Student: How does a binder grip a site where leucines and isoleucines sit among charged side chains and exposed loop backbone? The target is a helix-turn-helix transcriptional regulator from Coriobacteriia.

Target sequence: MDRLMTLNETCKQIGISYSKGRKLAKAGTLPFKKLGATWVIPRSVLYRELGLELPHDDEEKKYA

Starting minibinder, 83 residues: GPPRRYADFSPADRRRARFRLLRFLIDNPEFTARGITLSAMSRVLERIPAYVREVLRAPSPAALRRVADRMEAALRRLARRPD

The predicted pose of the binder on its target:
Amino acid sequence: MDRLMTLNETCKQIGISYSKGRKLAKAGTLPFKKLGATWVIPRSVLYRELGLELPHDDEEKKYA
Amino acid sequence: GPPRRYADFSPADRRRARFRLLRFLIDNPEFTARGITLSAMSRVLERIPAYVREVLRAPSPAALRRVADRMEAALRRLARRPD
């Protein structure tokens, strides 16, 4: 369930420009890590930082 | 009466406060340069929940900055634990 989100995905999720996203990643305002040429953050960490509820088990039912 | 605990604020209000602080920190990067991350500000919200309301009620960037300055001072007091 817990996967790495890219900075681009994060910006789309929270509704900020990529330019603002780069600023917060470089400054450390959110705990992104640089993985090669890409900034990443674990989804659970991002959700906790923003106060979002993880749609974990209810939205990933393998079958009904 | 007004909420007294962090958990007593609605999830929406807690998210709004965190998002307002995130935007503030993006626009005022000197805070993060001093170690004031969104995580640090969130700890202040959880320990002193009245700041949720203060962040949400700030009517201007200048007012929000004054709230953030007080939250930073509070964070420093919280970090000053007796050893």
């Amino acid at each position: 369930m817990d996967r790495l989100m890219t900075l681009n995905e994060t910006c789309k999720q929270i509704g900020i420009s990529y330019s603002k996203g780069r600023k917060l990643a470089k400054a450390g305002t959110l705990p992104f890590k640089k993985l090669g040429a890409t900034w990443v953050i674990p989804r659970s960490v991002l959700y906790r930082e923003l106060g979002l509820e993880l749609p974990h088990d209810d939205e990933e039912k393998k079958y009904a | 009466g007004p909420p007294r605990r962090y958990a007593d604020f609605s999830p929406a209000d807690r998210r709004r406060a965190r998002f307002r602080l995130l935007r503030f920190l993006i626009d005022n990067p000197e805070f993060t340069a001093r170690g004031i991350t969104l995580s640090a500000m969130s700890r202040v919200l959880e320990r002193i929940p009245a700041y949720v309301r203060e962040v949400l009620r700030a009517p201007s960037p200048a007012a929000l900055r004054r709230v953030a300055d007080r939250m930073e001072a509070a964070l420093r007091r919280l970090a000053r634990r007796p050893d």

Tutor: It has to cover greasy surface while satisfying the polar groups it takes out of water. All structures and binding changes here are computed, not measured.

Student: What do the binder edits Arg18Asn, Leu38Tyr and Ser39His do?

Tutor: Arg18 hydrogen-bonds to the backbone of target Arg48 and Glu49. Leu38 lies against target Leu30, and the backbones of Leu38 and Ser39 bond to target Thr29 and Glu49, respectively. The predicted effect is strongly negative, with no reliable binding mode. Asparagine may be too short to replace arginine.

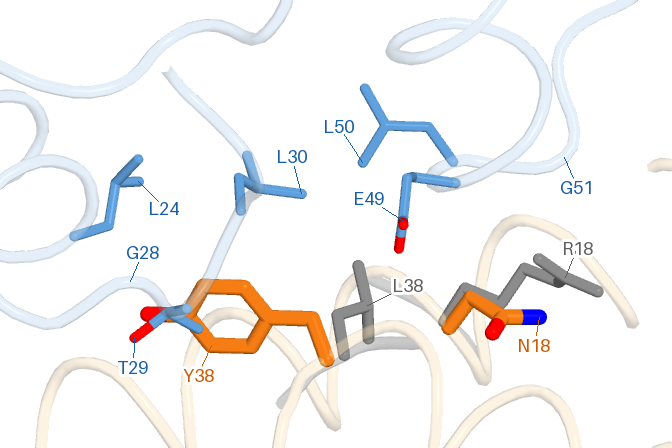
Leu38Tyr and Arg18Asn overlaid on the starting pose near target Thr29, Leu30 and Glu49, with old side chains gray, new ones orange and target residues blue. These views use one predicted model apiece and draw its polar contacts as dashes; the text counts only contacts that most of the models share.

Student: And Ile26Glu, Leu38Ile and Ser39Asp?

Tutor: Ile26 rests on target Lys20 and Leu24, while the other two meet target Glu49. This candidate is predicted to bind far worse, and its placement is uncertain. Acids probably suit neither the leucine nor the glutamate.

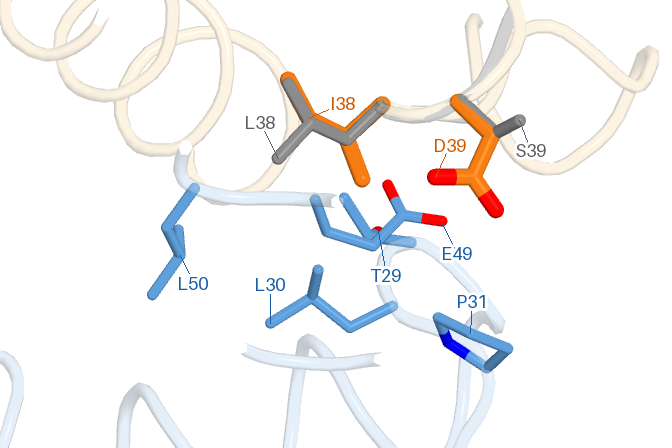
Leu38Ile and Ser39Asp overlaid on the starting pose near target Leu30 and Glu49.

Student: What about Phe19Leu with Ser42Tyr?

Tutor: Phe19 grazes target Ile14, and Ser42 grazes target Glu49. The pair underperforms badly in silico, leaving no dependable contacts. Tyrosine might crowd the interface edge.

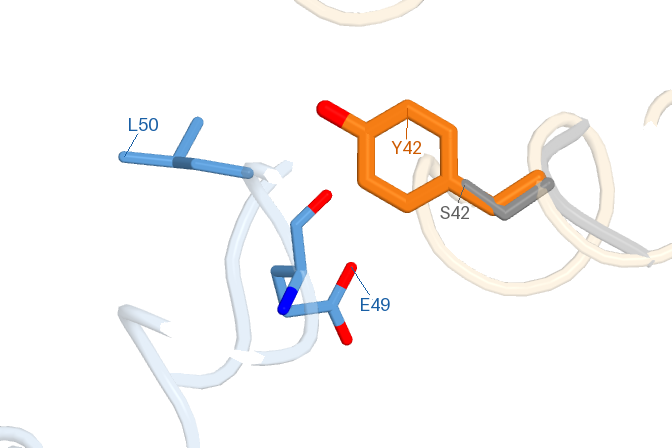
Ser42Tyr overlaid on the starting pose near target Glu49 and Leu50.

Student: Arg15Glu and Leu25Ile?

Tutor: Arg15 lies along target Gly51 and Leu52, and Leu25 against target Thr29. The edits are predicted to impair binding severely, with no clear docking. Target Glu49 and Glu53 may repel the added acid.

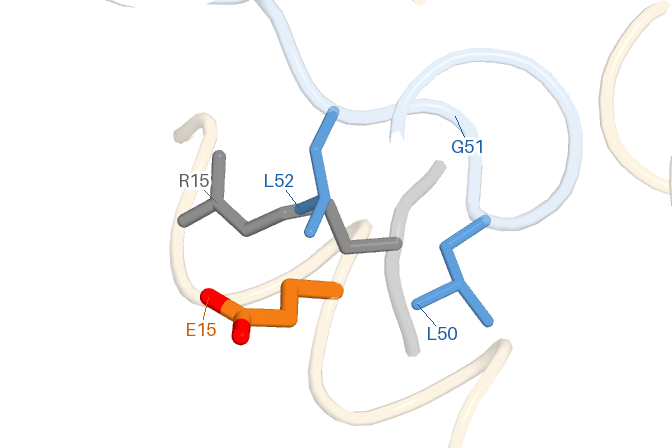
Arg15Glu beside target Leu50, Gly51 and Leu52.

Student: How do Leu22Met, Thr32Gln and Thr37Leu fare?

Tutor: Leu22 contacts target Leu30, Thr32 hydrogen-bonds to target Thr29, and Thr37, in a loop, brushes target Gly28 and Thr29. Together the edits are predicted to destabilize the complex greatly. No firm geometry emerges; perhaps longer side chains fit poorly against this target loop.

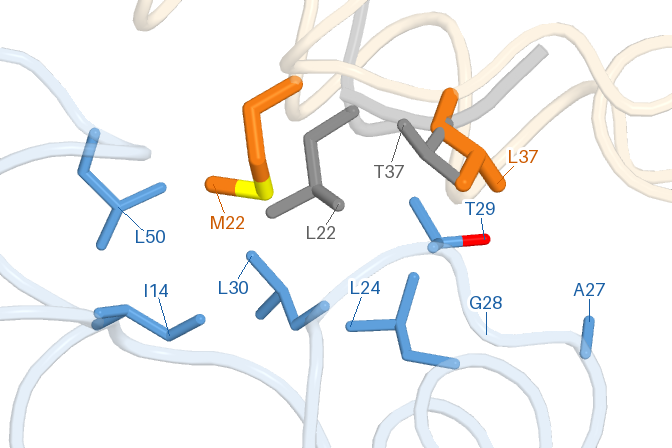
Leu22Met and Thr37Leu near target Gly28, Thr29 and Leu30.

Student: Suppose Phe19Leu comes with Ala73Arg?

Tutor: Phe19 only skims target Ile14, and Ala73, in helix 5, has no lasting target contact. This candidate outperforms the start in silico and becomes the parent sequence, on which further edits build. Leu19 lightly touches target Ile14 and Leu50, while Arg73 finds no steady partner. Elsewhere, Arg23 gains a hydrogen bond to the backbone of target Ile14, and Arg18 takes over from Arg15 at target Gly51.

The smaller leucine may let helix 1 settle, though neither edit is isolated. The result also casts suspicion on Ser42Tyr in the earlier pairing.

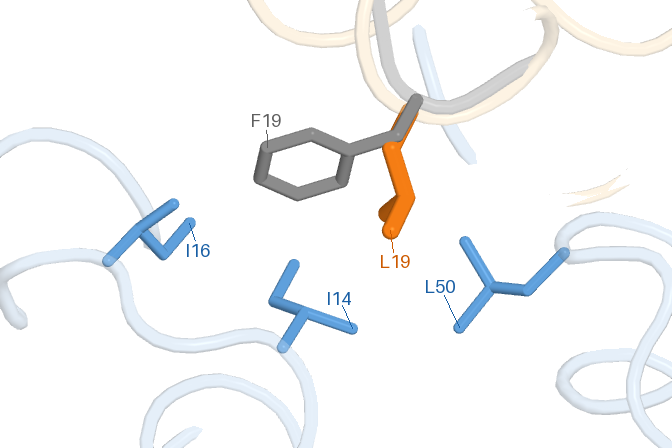
Phe19Leu beside target Ile14, Ile16 and Leu50.

Student: What happens with Arg23Gln and Ile26Gln?

Tutor: Arg23 makes that new backbone bond, and Ile26 covers target Lys20 and Leu24. Binding is predicted to be much worse, with no convincing arrangement. Glutamine plausibly lacks the reach of one and the greasiness of the other.

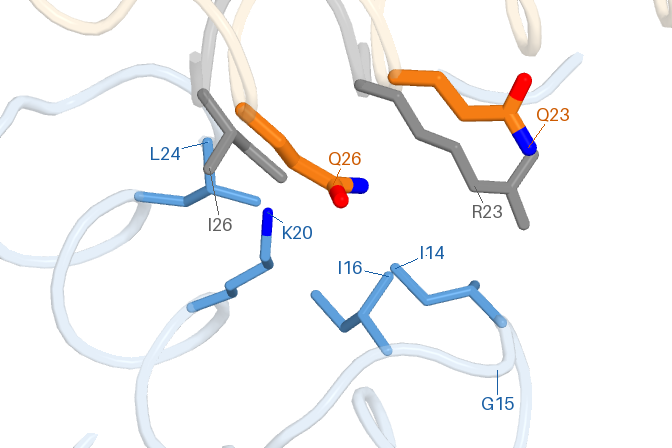
Ile26Gln and Arg23Gln near target Ile14, Lys20 and Leu24.

Student: And Arg15Asn with Leu19Phe?

Tutor: Arg15 leans on target Leu52, and Leu19 brushes target Ile14 and Leu50. The predicted effect is sharply negative, and the interface is unresolved. Restoring phenylalanine may undo the settling, and asparagine tends to weaken helices.

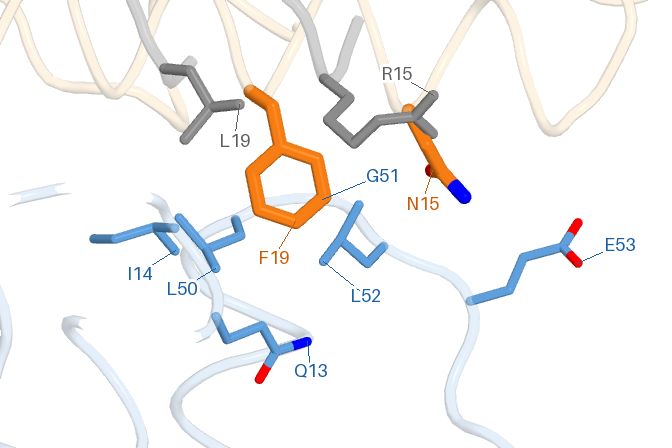
Arg15Asn and Leu19Phe near target Ile14, Leu50 and Leu52.

Student: What of Pro11Arg, Arg15Ala and Ile26Val?

Tutor: All lie in helix 1. Pro11 has no steady partner, Arg15 meets target Leu52, and Ile26 meets target Lys20 and Leu24. The edits are predicted to improve binding, and all three enter the parent sequence.

Arg11 lies against target Glu53 and forms a salt bridge with it. Ala15 only skims target Leu50 through Leu52, Val26 keeps the isoleucine's partners, and Thr32 loses touch with target Gly28. The new charge pair is a plausible cause, but the credit cannot be divided.

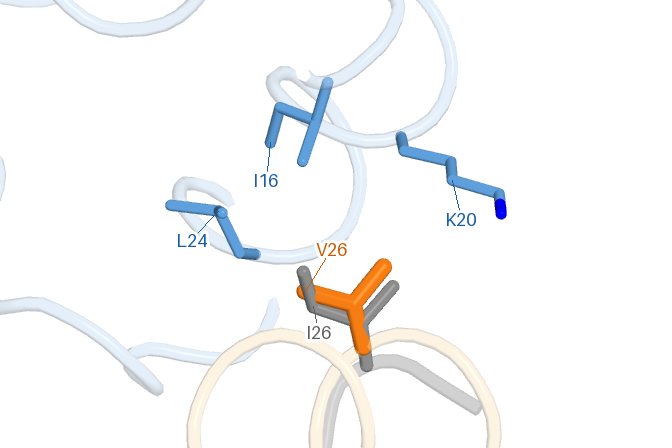
Ile26Val beside target Ile16, Lys20 and Leu24.

Student: Arg11Gln and Leu22Arg?

Tutor: Arg11 pairs with target Glu53, and Leu22 sits on target Leu30. The candidate underperforms heavily in silico and cannot be placed reliably. It probably loses a salt bridge while pushing a charge into a nonpolar patch.

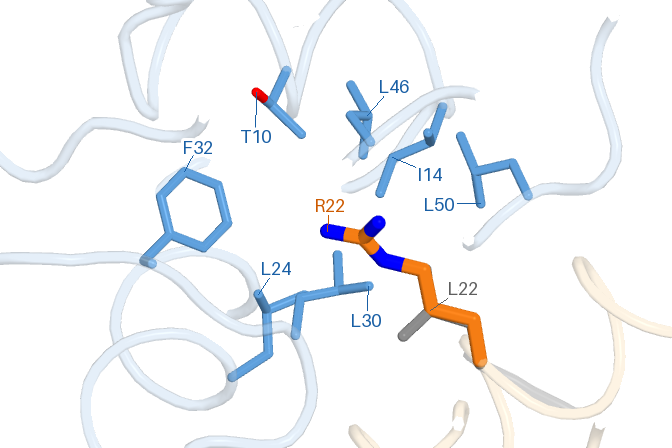
Leu22Arg overlaid on the parent's pose near target Leu24, Leu30 and Leu50.

Student: How about Arg18Tyr with Leu38Gln?

Tutor: Arg18 holds the backbone of target Arg48 and Glu49, and Leu38 presses on target Leu30 and Glu49. The pair is predicted to destabilize the complex severely, leaving its geometry in doubt. Tyrosine likely cannot copy arginine's hydrogen bonds, and glutamine offers less nonpolar surface.

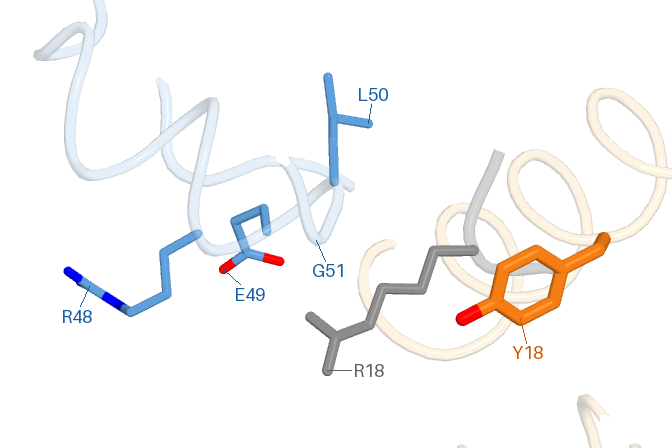
Arg18Tyr overlaid on the parent's pose near target Arg48 and Glu49.

Student: And Ala15Leu with Leu19Met?

Tutor: Ala15 grazes target Leu50 through Leu52, and Leu19 grazes target Ile14. This candidate is predicted to bind far worse. Yet it still docks, with Leu15 against target Leu52 and Met19 against target Ile14. These fuller contacts do not explain the loss.

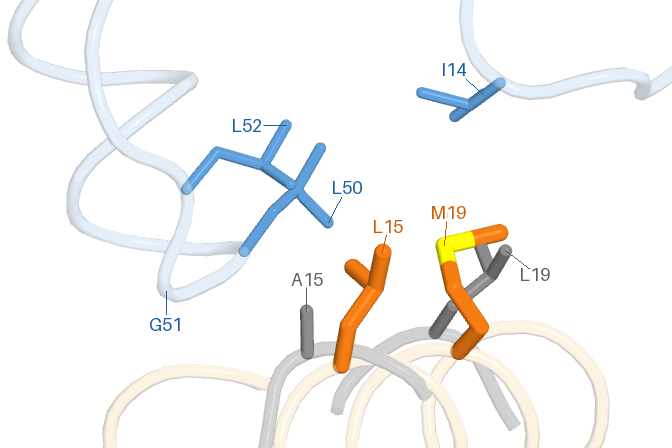
Ala15Leu and Leu19Met near target Ile14 and Leu52.

Student: What do Leu19Tyr, Arg23Gln and Thr37Asn do?

Tutor: Leu19 brushes target Ile14, Arg23 bonds to that residue's backbone, and Thr37 skims target Gly28 and Thr29. The predicted effect is large and negative, with no trustworthy interface. A bulky ring and a shorter donor may disturb the fit around target Ile14.

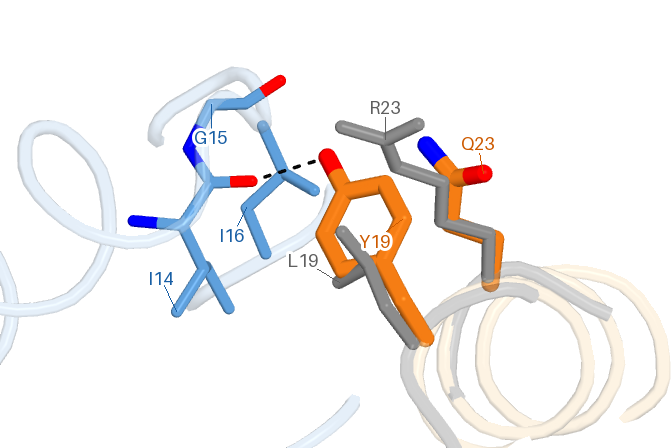
Leu19Tyr and Arg23Gln beside target Ile14, Gly15 and Ile16.

Student: Ala15Tyr and Thr37Tyr?

Tutor: Both old residues lightly touch target loops, around Gly51 and Gly28 respectively. The edits are predicted to impair binding greatly, and no clear pose results. There may be too little room for rings.

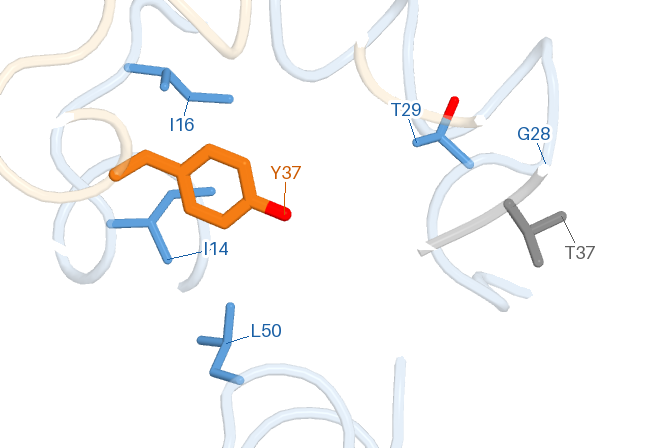
Thr37Tyr overlaid on the parent's pose near target Gly28 and Thr29.

Student: What about Arg11Glu, Arg18Lys and Leu22Ala?

Tutor: On the target, the old residues engage Glu53, the Arg48 and Glu49 backbone, and Leu30, respectively. The candidate underperforms by a wide margin in silico, without a settled orientation. Charge repulsion, fewer hydrogen-bond donors and lost packing could each contribute.

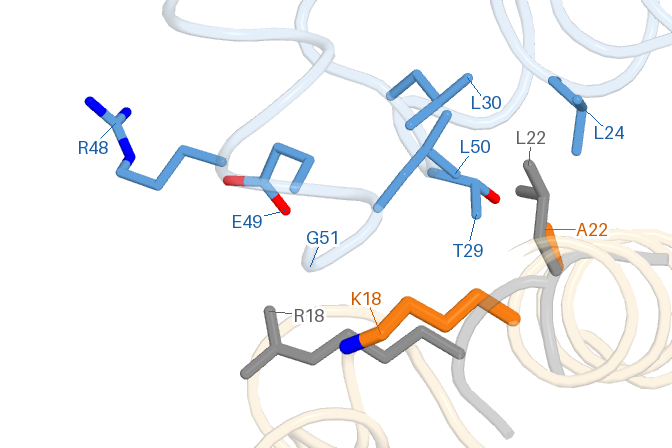
Arg18Lys and Leu22Ala near target Leu30, Arg48 and Glu49.

Student: And Arg11His, Arg23Gln and Asp27Ile?

Tutor: Arg11 and Asp27 form salt bridges with target Glu53 and Lys20, while Arg23 bonds to target Ile14. Much worse binding is predicted, with no credible docking. Losing these polar links together is a likely reason.

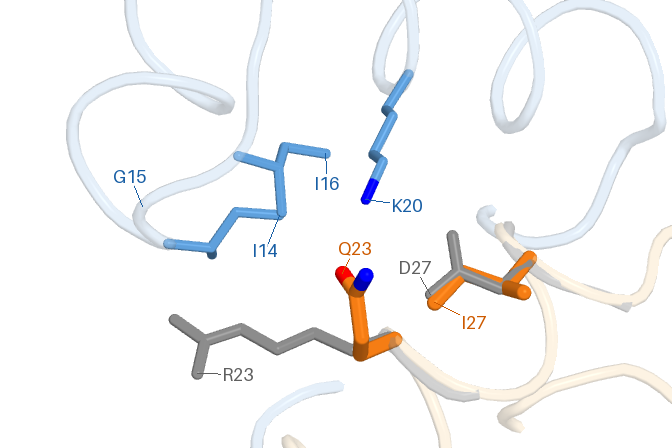
Arg23Gln and Asp27Ile overlaid on the parent's pose near target Ile14 and Lys20.

Student: How does Arg18Gln fare with Thr37Leu?

Tutor: Besides making its backbone bonds, Arg18 lies across target Leu50 and Gly51; Thr37 grazes target Gly28 and Thr29. The pair is predicted to destabilize the complex strongly, and its contacts are uncertain. Glutamine may fall short of the target backbone, though Arg18 is never edited alone.

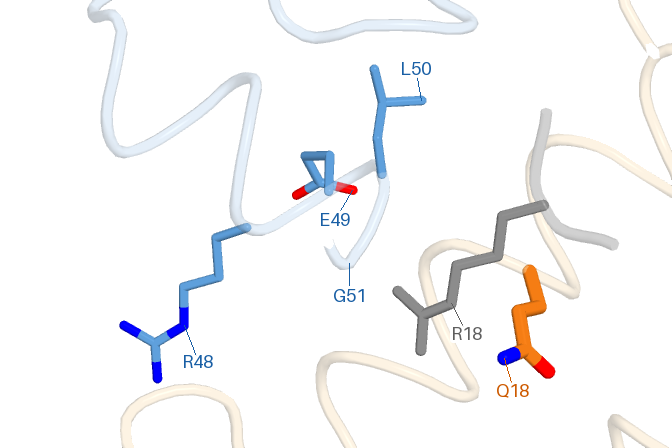
Arg18Gln beside target Arg48, Glu49, Leu50 and Gly51.

Student: Which design comes out best overall?

Tutor: The one carrying Pro11Arg, Arg15Ala, Phe19Leu, Ile26Val and Ala73Arg. It is predicted to bind far better than the start, with a confidently modelled interface.

Its sequence: GPPRRYADFSRADRARARLRLLRFLVDNPEFTARGITLSAMSRVLERIPAYVREVLRAPSPAALRRVADRMERALRRLARRPD

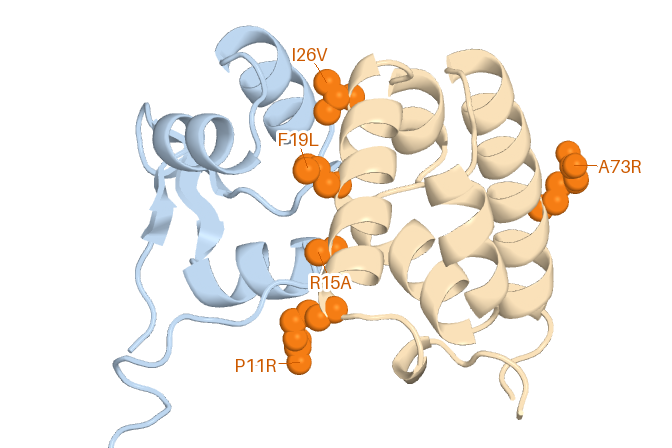
The whole final complex, with the target pale blue, the binder pale orange and side chains that differ from the start as orange spheres.

Student: So what does this target want from a binder?

Tutor: The predictions favor a moderately sized aliphatic center: Leu22 and Leu38 on target Leu30, Leu25 on target Thr29, and Val26 on target Lys20 and Leu24. Around it they favor hydrogen bonds, with Arg18 and Arg23 reaching target backbone, Thr32 and the Leu38 backbone holding target Thr29, and the Ser39 backbone holding target Glu49. Arg11 and Asp27 supply opposite charges for target Glu53 and Lys20.

Because the edits come in groups, rules for single positions are tentative. Still, the predictions favor keeping binder Ala15 and Leu19, and avoiding polar side chains in the center, substitutes for Arg18 or Arg23, and aromatic rings at lightly touching binder positions 15, 19, 37 and 42.